Target, aminoglycoside phosphotransferase from Paenibacillus: MSFGEKDAVPFEFLELVGDDVASLIWMNTAKTYYIQGKSGVNKYLKIQVAGHAESLERQAQRLLWLYNKLPVPEVIDFGVIGNYEYLLTLELPGVEASNKQFASNTEEMVSILAQGLRRIHEVSIEDCPFDYSFEQLMSTIHYKLSRGIKFDPAELHRRFGEDNVEKLLLEVNNYARELKEDLVFTHGDYSLPNIIIADDSISGFIDLGNCGIADRYYDLAVAEKSIVRNFGEQWVKLFFSSYGVSEIDYAKIRFYQVVEHLVWA

Starting binder: ERDPFERRQELEAFAKEVKEQYDEYKAENPDADQEELREFLKGLFDELLEETDFERTTALAYLFMKLDPVDPSFLARQ

Predicted complex (target, then binder):
């Protein structure tokens, strides 16, 4: 079925879009429009109902902070119109790294992606306002539990082989007693769709709404899963060695995969 | 020389001061529309920031973490 006519830009945003062509390209909590300007300048417009905890303003904050630190989409505008909040950003040139065109050049791509993650992890955290250290992650999880948030047992079983969230929390807390955090600036969702490639190099990083200070394995755990999904398990060792880790700590990967799931589910 | 913990505390205190003065303005001006509130907040932030050595985008991020979702927003200038 087509999603044509009812997916037009809301009339509150017609002045913002002007004469540009707007196409709905993605829809979940927010609607994402691709905006093709007459001058050849293309943009993304996100719109959602105002008042969500994961606001578009908070996404804009991260992009603004990252300006001149990393290649990220330039924020053109954000705000509230009527009952909607919005975020307008410039298009990054290139194609996301999970595109099949890169499958024939996997060794080079894996090296490029590993070096990209190192670049992110080298951003100074001295005054970074976004804290996802383990203590903060656990505070978020406990807050969700205190609010009655439930975790899907079937999904927990599928991902971790355990359907009881209390047992997973015990596993996490037991591991954490000897946790030595290696804190860096993390992407928060370093998966291949969020990395834009142009001319055999990284053009930029997208979907940075969850970036902040965390153990480097928070990102490495997400990246490991994405490398396996897009290129295969045999490329994980090259990714980690190119990143600068010769011995992969799979217990720490599982630990952060469980923590990440509980924070975001 | 500076303790990183102290630097973050200074940024938190700055953001709190801006938020507190903004909230006082809102309470004293119940008829102010969103544009008036936006202009006041921007002017207040810029004025107080000038007395610091904080990077503008860093200080702005700390401020936005203190604001309510419906508070006005403004872009950092490059």
């Amino acid at each position: 079925m087509s999603f044509g006519e009812k997916d037009a830009v809301p009339f509150e945003f017609l002045e913002l879009v002007g004469d540009d062509v707007a196409s709905l390209i993605w829809m979940n909590t927010a609607k994402t429009y691709y905006i093709q300007g007459k001058s050849g300048v293309n943009k993304y417009l996100k719109i959602q109902v105002a008042g969500h905890a994961e606001s578009l303003e908070r996404q804009a904050q991260r992009l603004l902070w990252l300006y001149n630190k990393l290649p990220v989409p330039e924020v053109i505008d954000f705000g509230v119109i009527g009952n909607y909040e919005y975020l307008l950003t410039l298009e990054l040139p290139g194609v996301e790294a999970s595109n099949k065109q890169f499958a024939s050049n996997t060794e080079e791509m894996v090296s490029i992606l590993a070096q990209g993650l190192r670049r992110i992890h080298e951003v100074s955290i001295e005054d970074c306002p976004f804290d996802y250290s383990f203590e903060q992650l656990m505070s978020t999880i406990h807050y969700k539990l205190s609010r009655g948030i439930k975790f899907d047992p079937a999904e927990l079983h599928r991902r971790f082989g355990e359907d009881n969230v209390e047992k997973l929390l015990l596993e996490v807390n037991n591991y954490a007693r000897e946790l030595k955090e290696d804190l860096v600036f993390t992407h928060g969702d370093y998966s291949l769709p969020n990395i834009i490639i142009a001319d055999d190099s990284i053009s930029g990083f997208i979907d940075l709404g969850n970036c902040g200070i965390a153990d480097r394995y928070y990102d490495l755990a997400v990246a490991e899963k994405s490398i396996v999904r897009n290129f295969g398990e045999q490329w994980v060792k090259l990714f980690f060695s190119s990143y600068g880790v010769s011995e992969i700590d799979y217990a720490k990967i599982r630990f952060y995969q469980v923590v990440e799931h509980l924070v975001w589910a | 020389e500076r303790d990183p913990f102290e630097r973050r505390q200074e940024l938190e205190a700055f953001a709190k001061e801006v938020k507190e003065q903004y909230d006082e303005y809102k309470a004293e001006n119940p008829d102010a529309d969103q544009e008036e509130l936006r202009e006041f907040l921007k002017g207040l932030f810029d004025e107080l920031l000038e007395e610091t050595d904080f990077e503008r985008t860093t200080a702005l991020a700390y401020l936005f973490m203190k604001l309510d979702p419906v508070d006005p927003s403004f872009l950092a200038r490059q």

The structures here are computed rather than measured, so read every effect on binding as a prediction.

## Mutant 1

Problem: What follows from the binder replacements Pro4Ala, in helix 1, and Phe54Gln, in a loop?

Solution: The predicted effect is negative, and the starting design stays. Pro4 only grazes target Glu126, and Phe54 has no lasting target contact. The mutant has no reliable pose, which these sparse contacts do not explain.

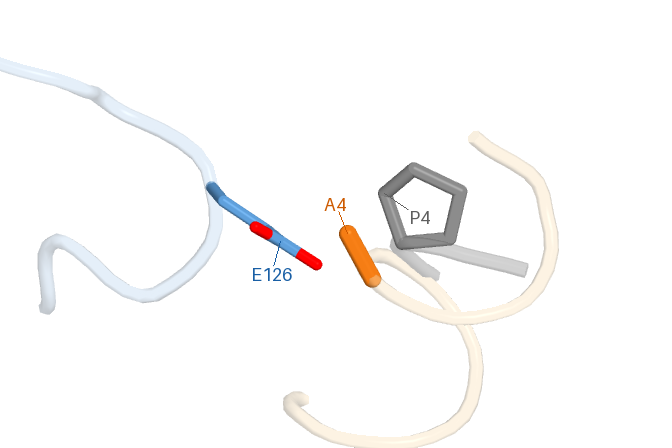
Pro4Ala overlaid on the earlier pose near target Glu126, with the old side chain gray, the new one orange and target residues blue. Each close-up shows one of several predicted models, with close polar atoms joined by dashes; the discussion ignores those that don't recur across predictions.

## Mutant 2

Problem: How does the binder fare with Phe54Gln, Phe64Val and Met65Asp?

Solution: The predicted effect is negative, so none is kept. Phe64, in helix 3, rests against target Gln61 and Phe78, while neighboring Met65 lies on target Pro129 and Phe130. Both replacements remove nonpolar surface, but with three changes and no dependable pose, the cause is uncertain.

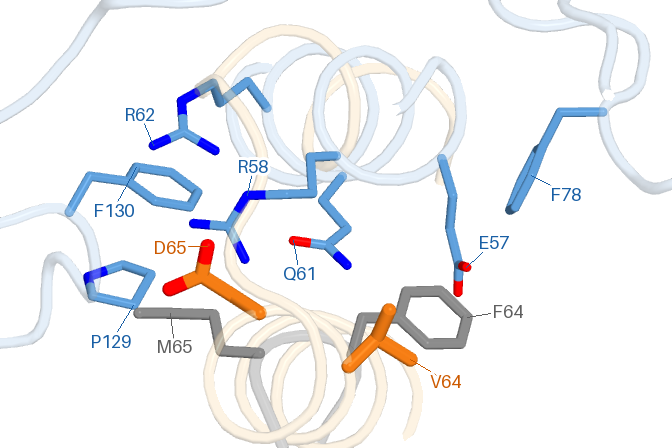
Phe64Val and Met65Asp overlaid on the earlier pose near target Gln61, Phe78, Pro129 and Phe130.

## Mutant 3

Problem: What do Thr58Tyr and Ala61His do in helix 3?

Solution: Their predicted effect is negative, and both are dropped. Thr58 hydrogen-bonds to target Trp65 and sits against it and Asp127. Ala61 lightly touches target Gln61, Trp65, Pro129 and Phe130. No clear pose emerges, perhaps because rings crowd a space suited to small side chains.

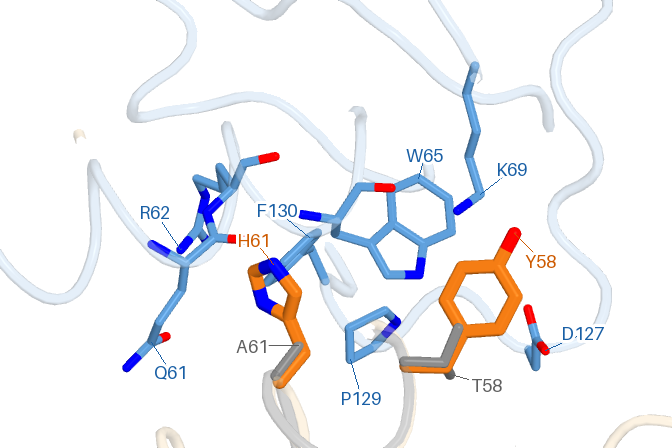
Thr58Tyr and Ala61His overlaid on the earlier pose near target Gln61, Trp65 and Asp127.

## Mutant 4

Problem: What happens with Arg8Ile in helix 1 and Phe74Val in helix 4?

Solution: The pair has a negative predicted effect and is discarded. Arg8 brushes the target loop from Ile125 to Cys128, while Phe74 makes no consistent target contact. The mutant's placement is uncertain. Isoleucine may suit this acidic loop less well than arginine, though Phe74Val could also contribute.

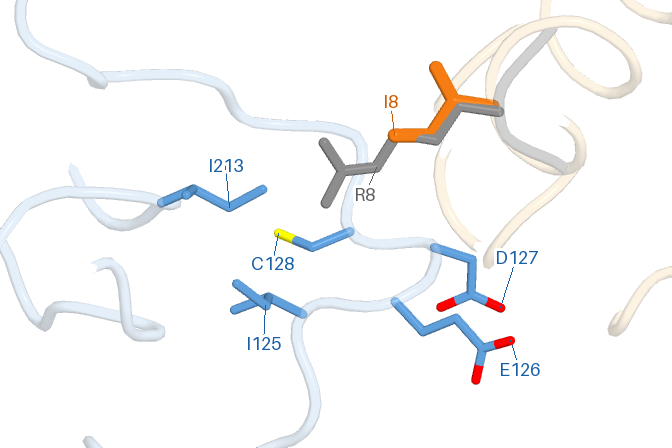
Arg8Ile overlaid on the earlier pose near target Ile125, Glu126, Asp127 and Cys128.

## Mutant 5

Problem: What comes of combining Pro4Ala, Phe64Val and Ala76Val?

Solution: The predicted effect is positive, and all three carry forward. The binder shifts. Ala4 settles against target Glu126, and Val64 meets target Glu57, Gln61 and Phe78. Val76, in helix 4, has no regular target contact. Elsewhere, binder Thr57 hydrogen-bonds to the backbone of target Leu64, and binder Thr58 to target Lys69. The new seating may explain the gain, but no single replacement can be credited.

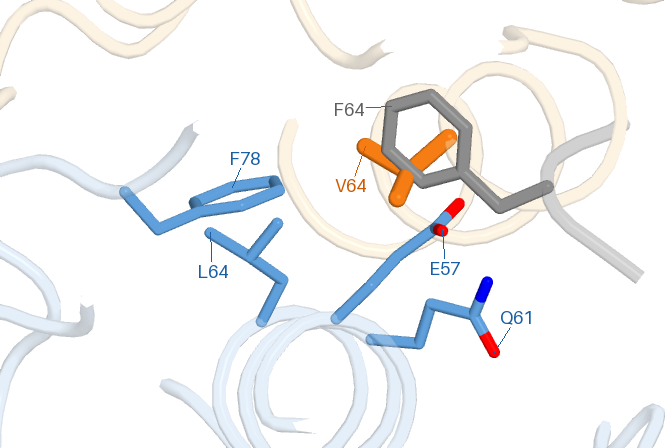
Phe64Val beside target Glu57, Gln61, Leu64 and Phe78.

## Mutant 6

Problem: How do Met65Asp and, in helix 4, Pro72Tyr compare with the best design so far?

Solution: Both are retained, as the predicted effect is positive. Unlike Pro72, Tyr72 engages the target, hydrogen-bonding to Glu57 and lying against Phe78. Asp65 gives up methionine's packing on target Gln61 and Pro129, while binder Arg77 gains a salt bridge to target Asp77. The added contacts plausibly outweigh the loss.

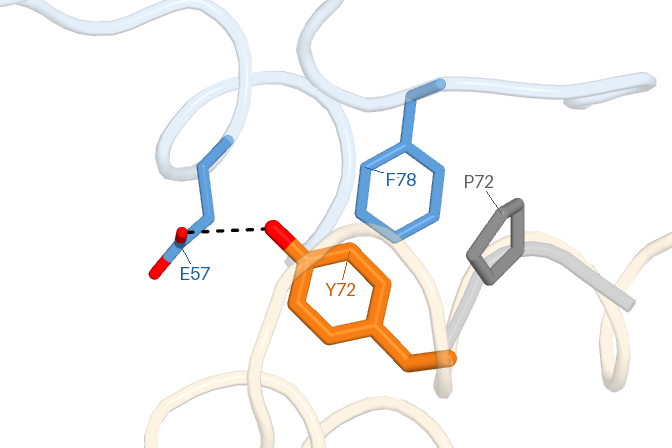
Pro72Tyr near target Glu57 and Phe78, with the old binder overlaid on the new pose.

## Mutant 7

Problem: What is the result of Thr57Asn with Thr58Ile in helix 3?

Solution: The predicted effect is strongly negative, and the threonines stay. Thr57 bonds to the backbone of target Leu64 and touches Tyr67. Thr58 rests on target Trp65 and bonds to Lys69. The mutant lacks a trustworthy pose. Isoleucine has no hydroxyl for that lysine, but this pair cannot separate the two replacements.

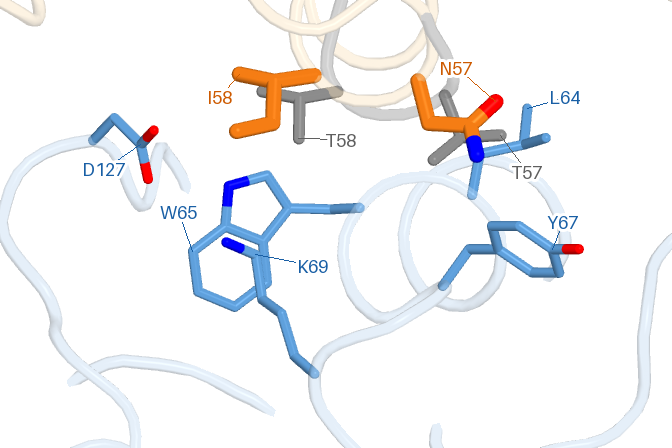
Thr57Asn and Thr58Ile near target Leu64, Trp65, Tyr67 and Lys69.

## Mutant 8

Problem: What follows from Arg7Ile in helix 1 and Tyr72Val in helix 4?

Solution: A large positive effect is predicted, making this the best design so far. Ile7 lies against target Glu126 and Asp127, as arginine did. Val72 loses target Glu57 but keeps Phe78. Binder Pro69 now also meets that ring, and binder Ser73 hydrogen-bonds to target Asp77 and the Phe78 backbone. A smaller residue 72 may let helix 4 sit better on this strand, although Arg7Ile could share the credit.

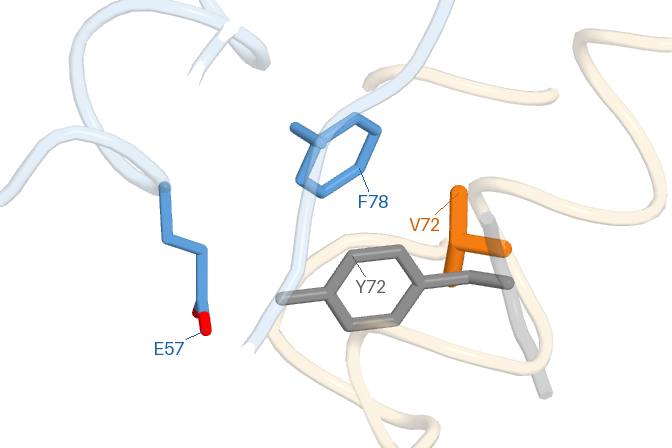
Tyr72Val beside target Glu57 and Phe78.

## Mutant 9

Problem: How does the binder respond to Lys16Gln in helix 1 together with Thr57Asn?

Solution: The predicted effect is neutral, and neither is adopted. Residue 16 has no persistent target contact in either form. Asn57 loses the bond to the backbone of target Leu64 but packs against Leu64 and Tyr67. That bond appears dispensable, pointing toward Thr58Ile as the trouble in mutant 7.

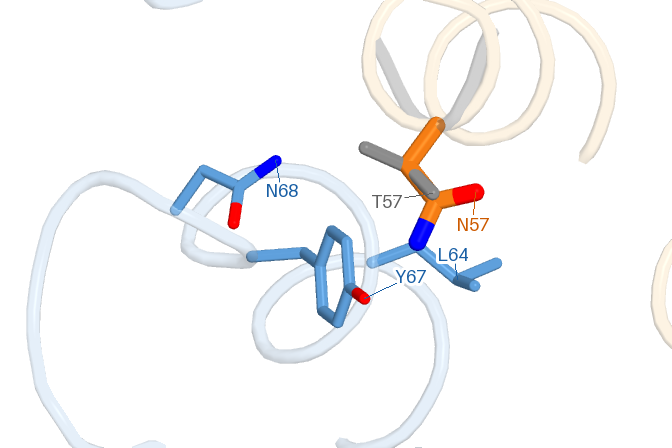
Thr57Asn beside target Leu64, Tyr67 and Asn68.

## Mutant 10

Problem: What happens when Phe54Gln accompanies Thr58Ile?

Solution: The predicted effect is sharply negative, so both are set aside. No convincing pose remains, and Ile58 cannot reproduce threonine's bond to target Lys69. Phe54Gln is also suspect, since it appears in mutants 1 and 2, whose other replacements later proved tolerable. Lacking steady target contacts, Phe54 may support the binder's own fold.

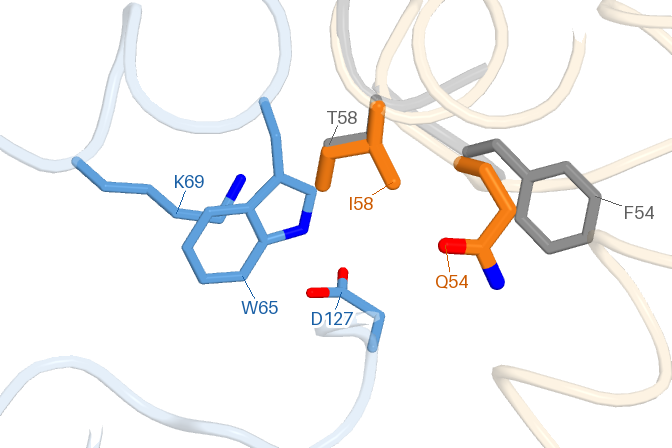
Thr58Ile and Phe54Gln overlaid on the earlier pose, with target Trp65, Lys69 and Asp127.

## Mutant 11

Problem: What do the loop replacement Glu55Thr and the helix 3 replacement Val64Asn do?

Solution: Their predicted effect is strongly negative, and neither carries forward. Glu55 only skims target Asn68 and Lys69, while Val64 nestles against target Glu57 and Gln61. The mutant cannot be placed with confidence. Polar asparagine may fit poorly where phenylalanine and valine both pack, but losing the charge at 55 could matter too.

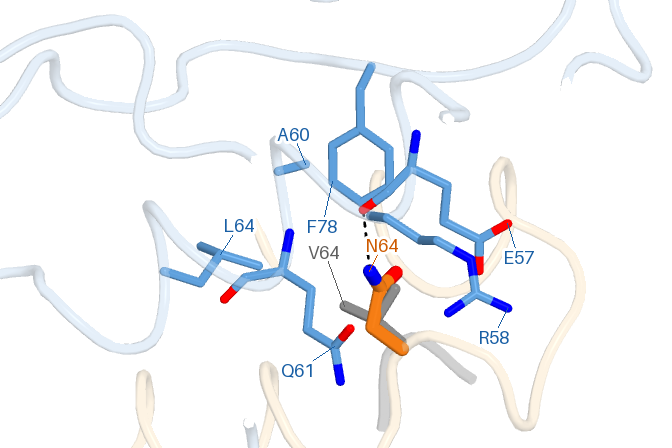
Val64Asn near target Glu57, Gln61, Leu64 and Phe78.

## Mutant 12

Problem: What comes of Glu55Ala with Ser73Lys in helix 4?

Solution: A large negative effect is predicted, leaving the best design so far unchanged. Ala55 loses glutamate's faint contacts. Lys73 forms a salt bridge with target Asp77 and a hydrogen bond to Tyr86, but gives up serine's packing and backbone bond at target Phe78. A close fit may matter more than a charge pair, though this mutant, like the previous one, also removes Glu55.

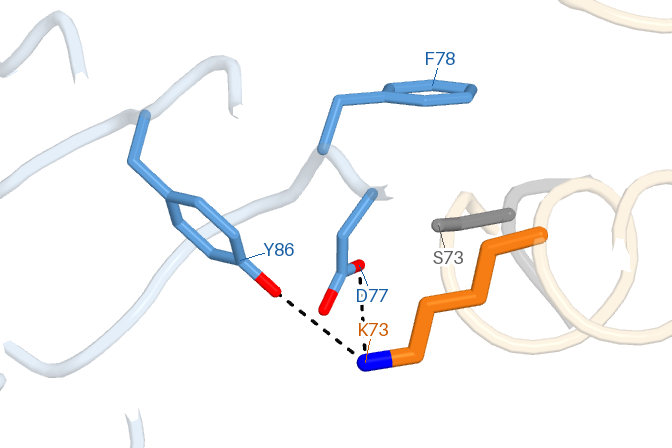
Ser73Lys beside target Asp77, Phe78 and Tyr86.

## Mutant 13

Problem: How do Phe54Gln, Thr57Asn and Thr58Ile fare together?

Solution: The predicted effect is again strongly negative, and all are dropped. There is no credible pose, and the hydroxyls that bond to target Leu64 and Lys69 are gone. Since Thr57Asn is tolerated in mutant 9, the other two are likelier causes.

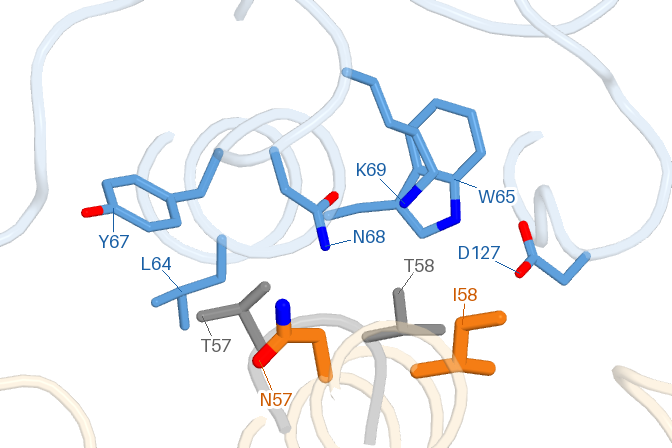
Thr57Asn and Thr58Ile overlaid on the earlier pose near target Leu64, Trp65, Tyr67 and Lys69.

## Mutant 14

Problem: What happens when Leu11Tyr, in helix 1, joins Thr57Asn and Thr58Ile?

Solution: None is kept, because the predicted effect is strongly negative. Tyr11 presses against target Asp127, which leucine only grazes, and Asn57 still touches target Tyr67. Ile58 packs against target Trp65, Lys69 and Asp127, but both threonine hydrogen bonds disappear. Extra packing apparently cannot replace the bond to Lys69, though Thr58Ile is never tested alone.

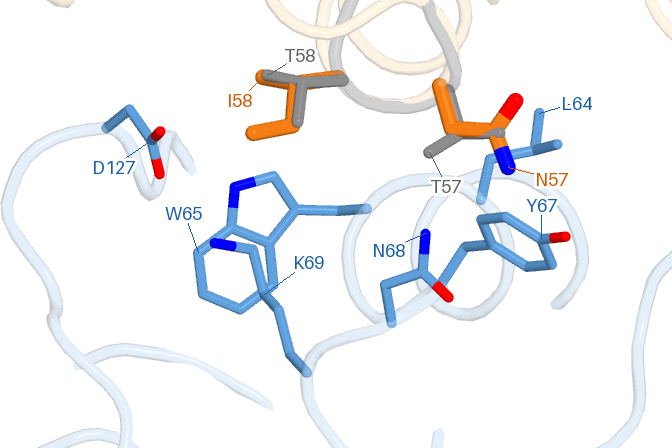
Thr58Ile and Thr57Asn near target Trp65, Tyr67, Lys69 and Asp127.

## What the predictions favor

Mutant 8 is the best overall and is predicted to bind far better than the start. It carries Pro4Ala, Arg7Ile, Phe64Val, Met65Asp, Pro72Val and Ala76Val.

Final binder: ERDAFEIRQELEAFAKEVKEQYDEYKAENPDADQEELREFLKGLFDELLEETDFERTTALAYLVDKLDPVDVSFLVRQ

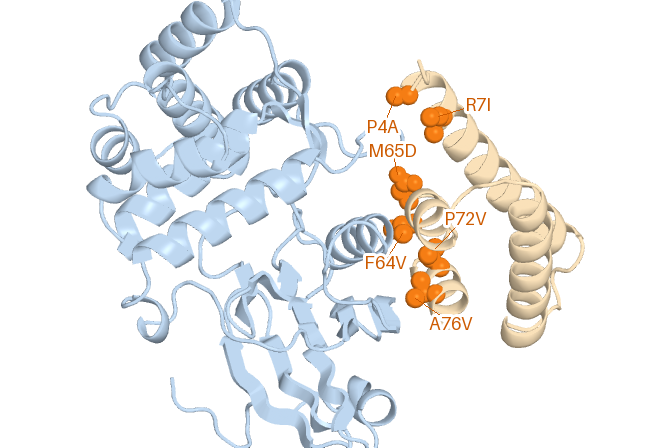
The final complex, with the target pale blue, the binder pale orange and side chains that differ from the start as orange spheres.

In helix 1, the predictions favor nonpolar Ala4 and Ile7 against target Glu126, with Arg8 donating hydrogen bonds to the backbone of that loop.

In helix 3, they favor a small hydroxyl side chain at 58, between target Trp65 and Lys69. Small Ala61 fits against target Leu64 and Trp65, Tyr62 bonds to the backbone of target Asp127, and compact Val64 meets target Glu57 and Gln61. Position 57 accepts threonine or asparagine beside target Tyr67.

In helix 4, they favor Pro69, Val72 and Ser73 around target Phe78, Val76 against target Leu64 and Val75, and Arg77 paired with target Asp77.

Although these changes were only tested in combinations, the predictions argue against bulk at binder positions 58, 61 and 73, asparagine at 64, and removing Arg8, Phe54, Glu55 or Phe74.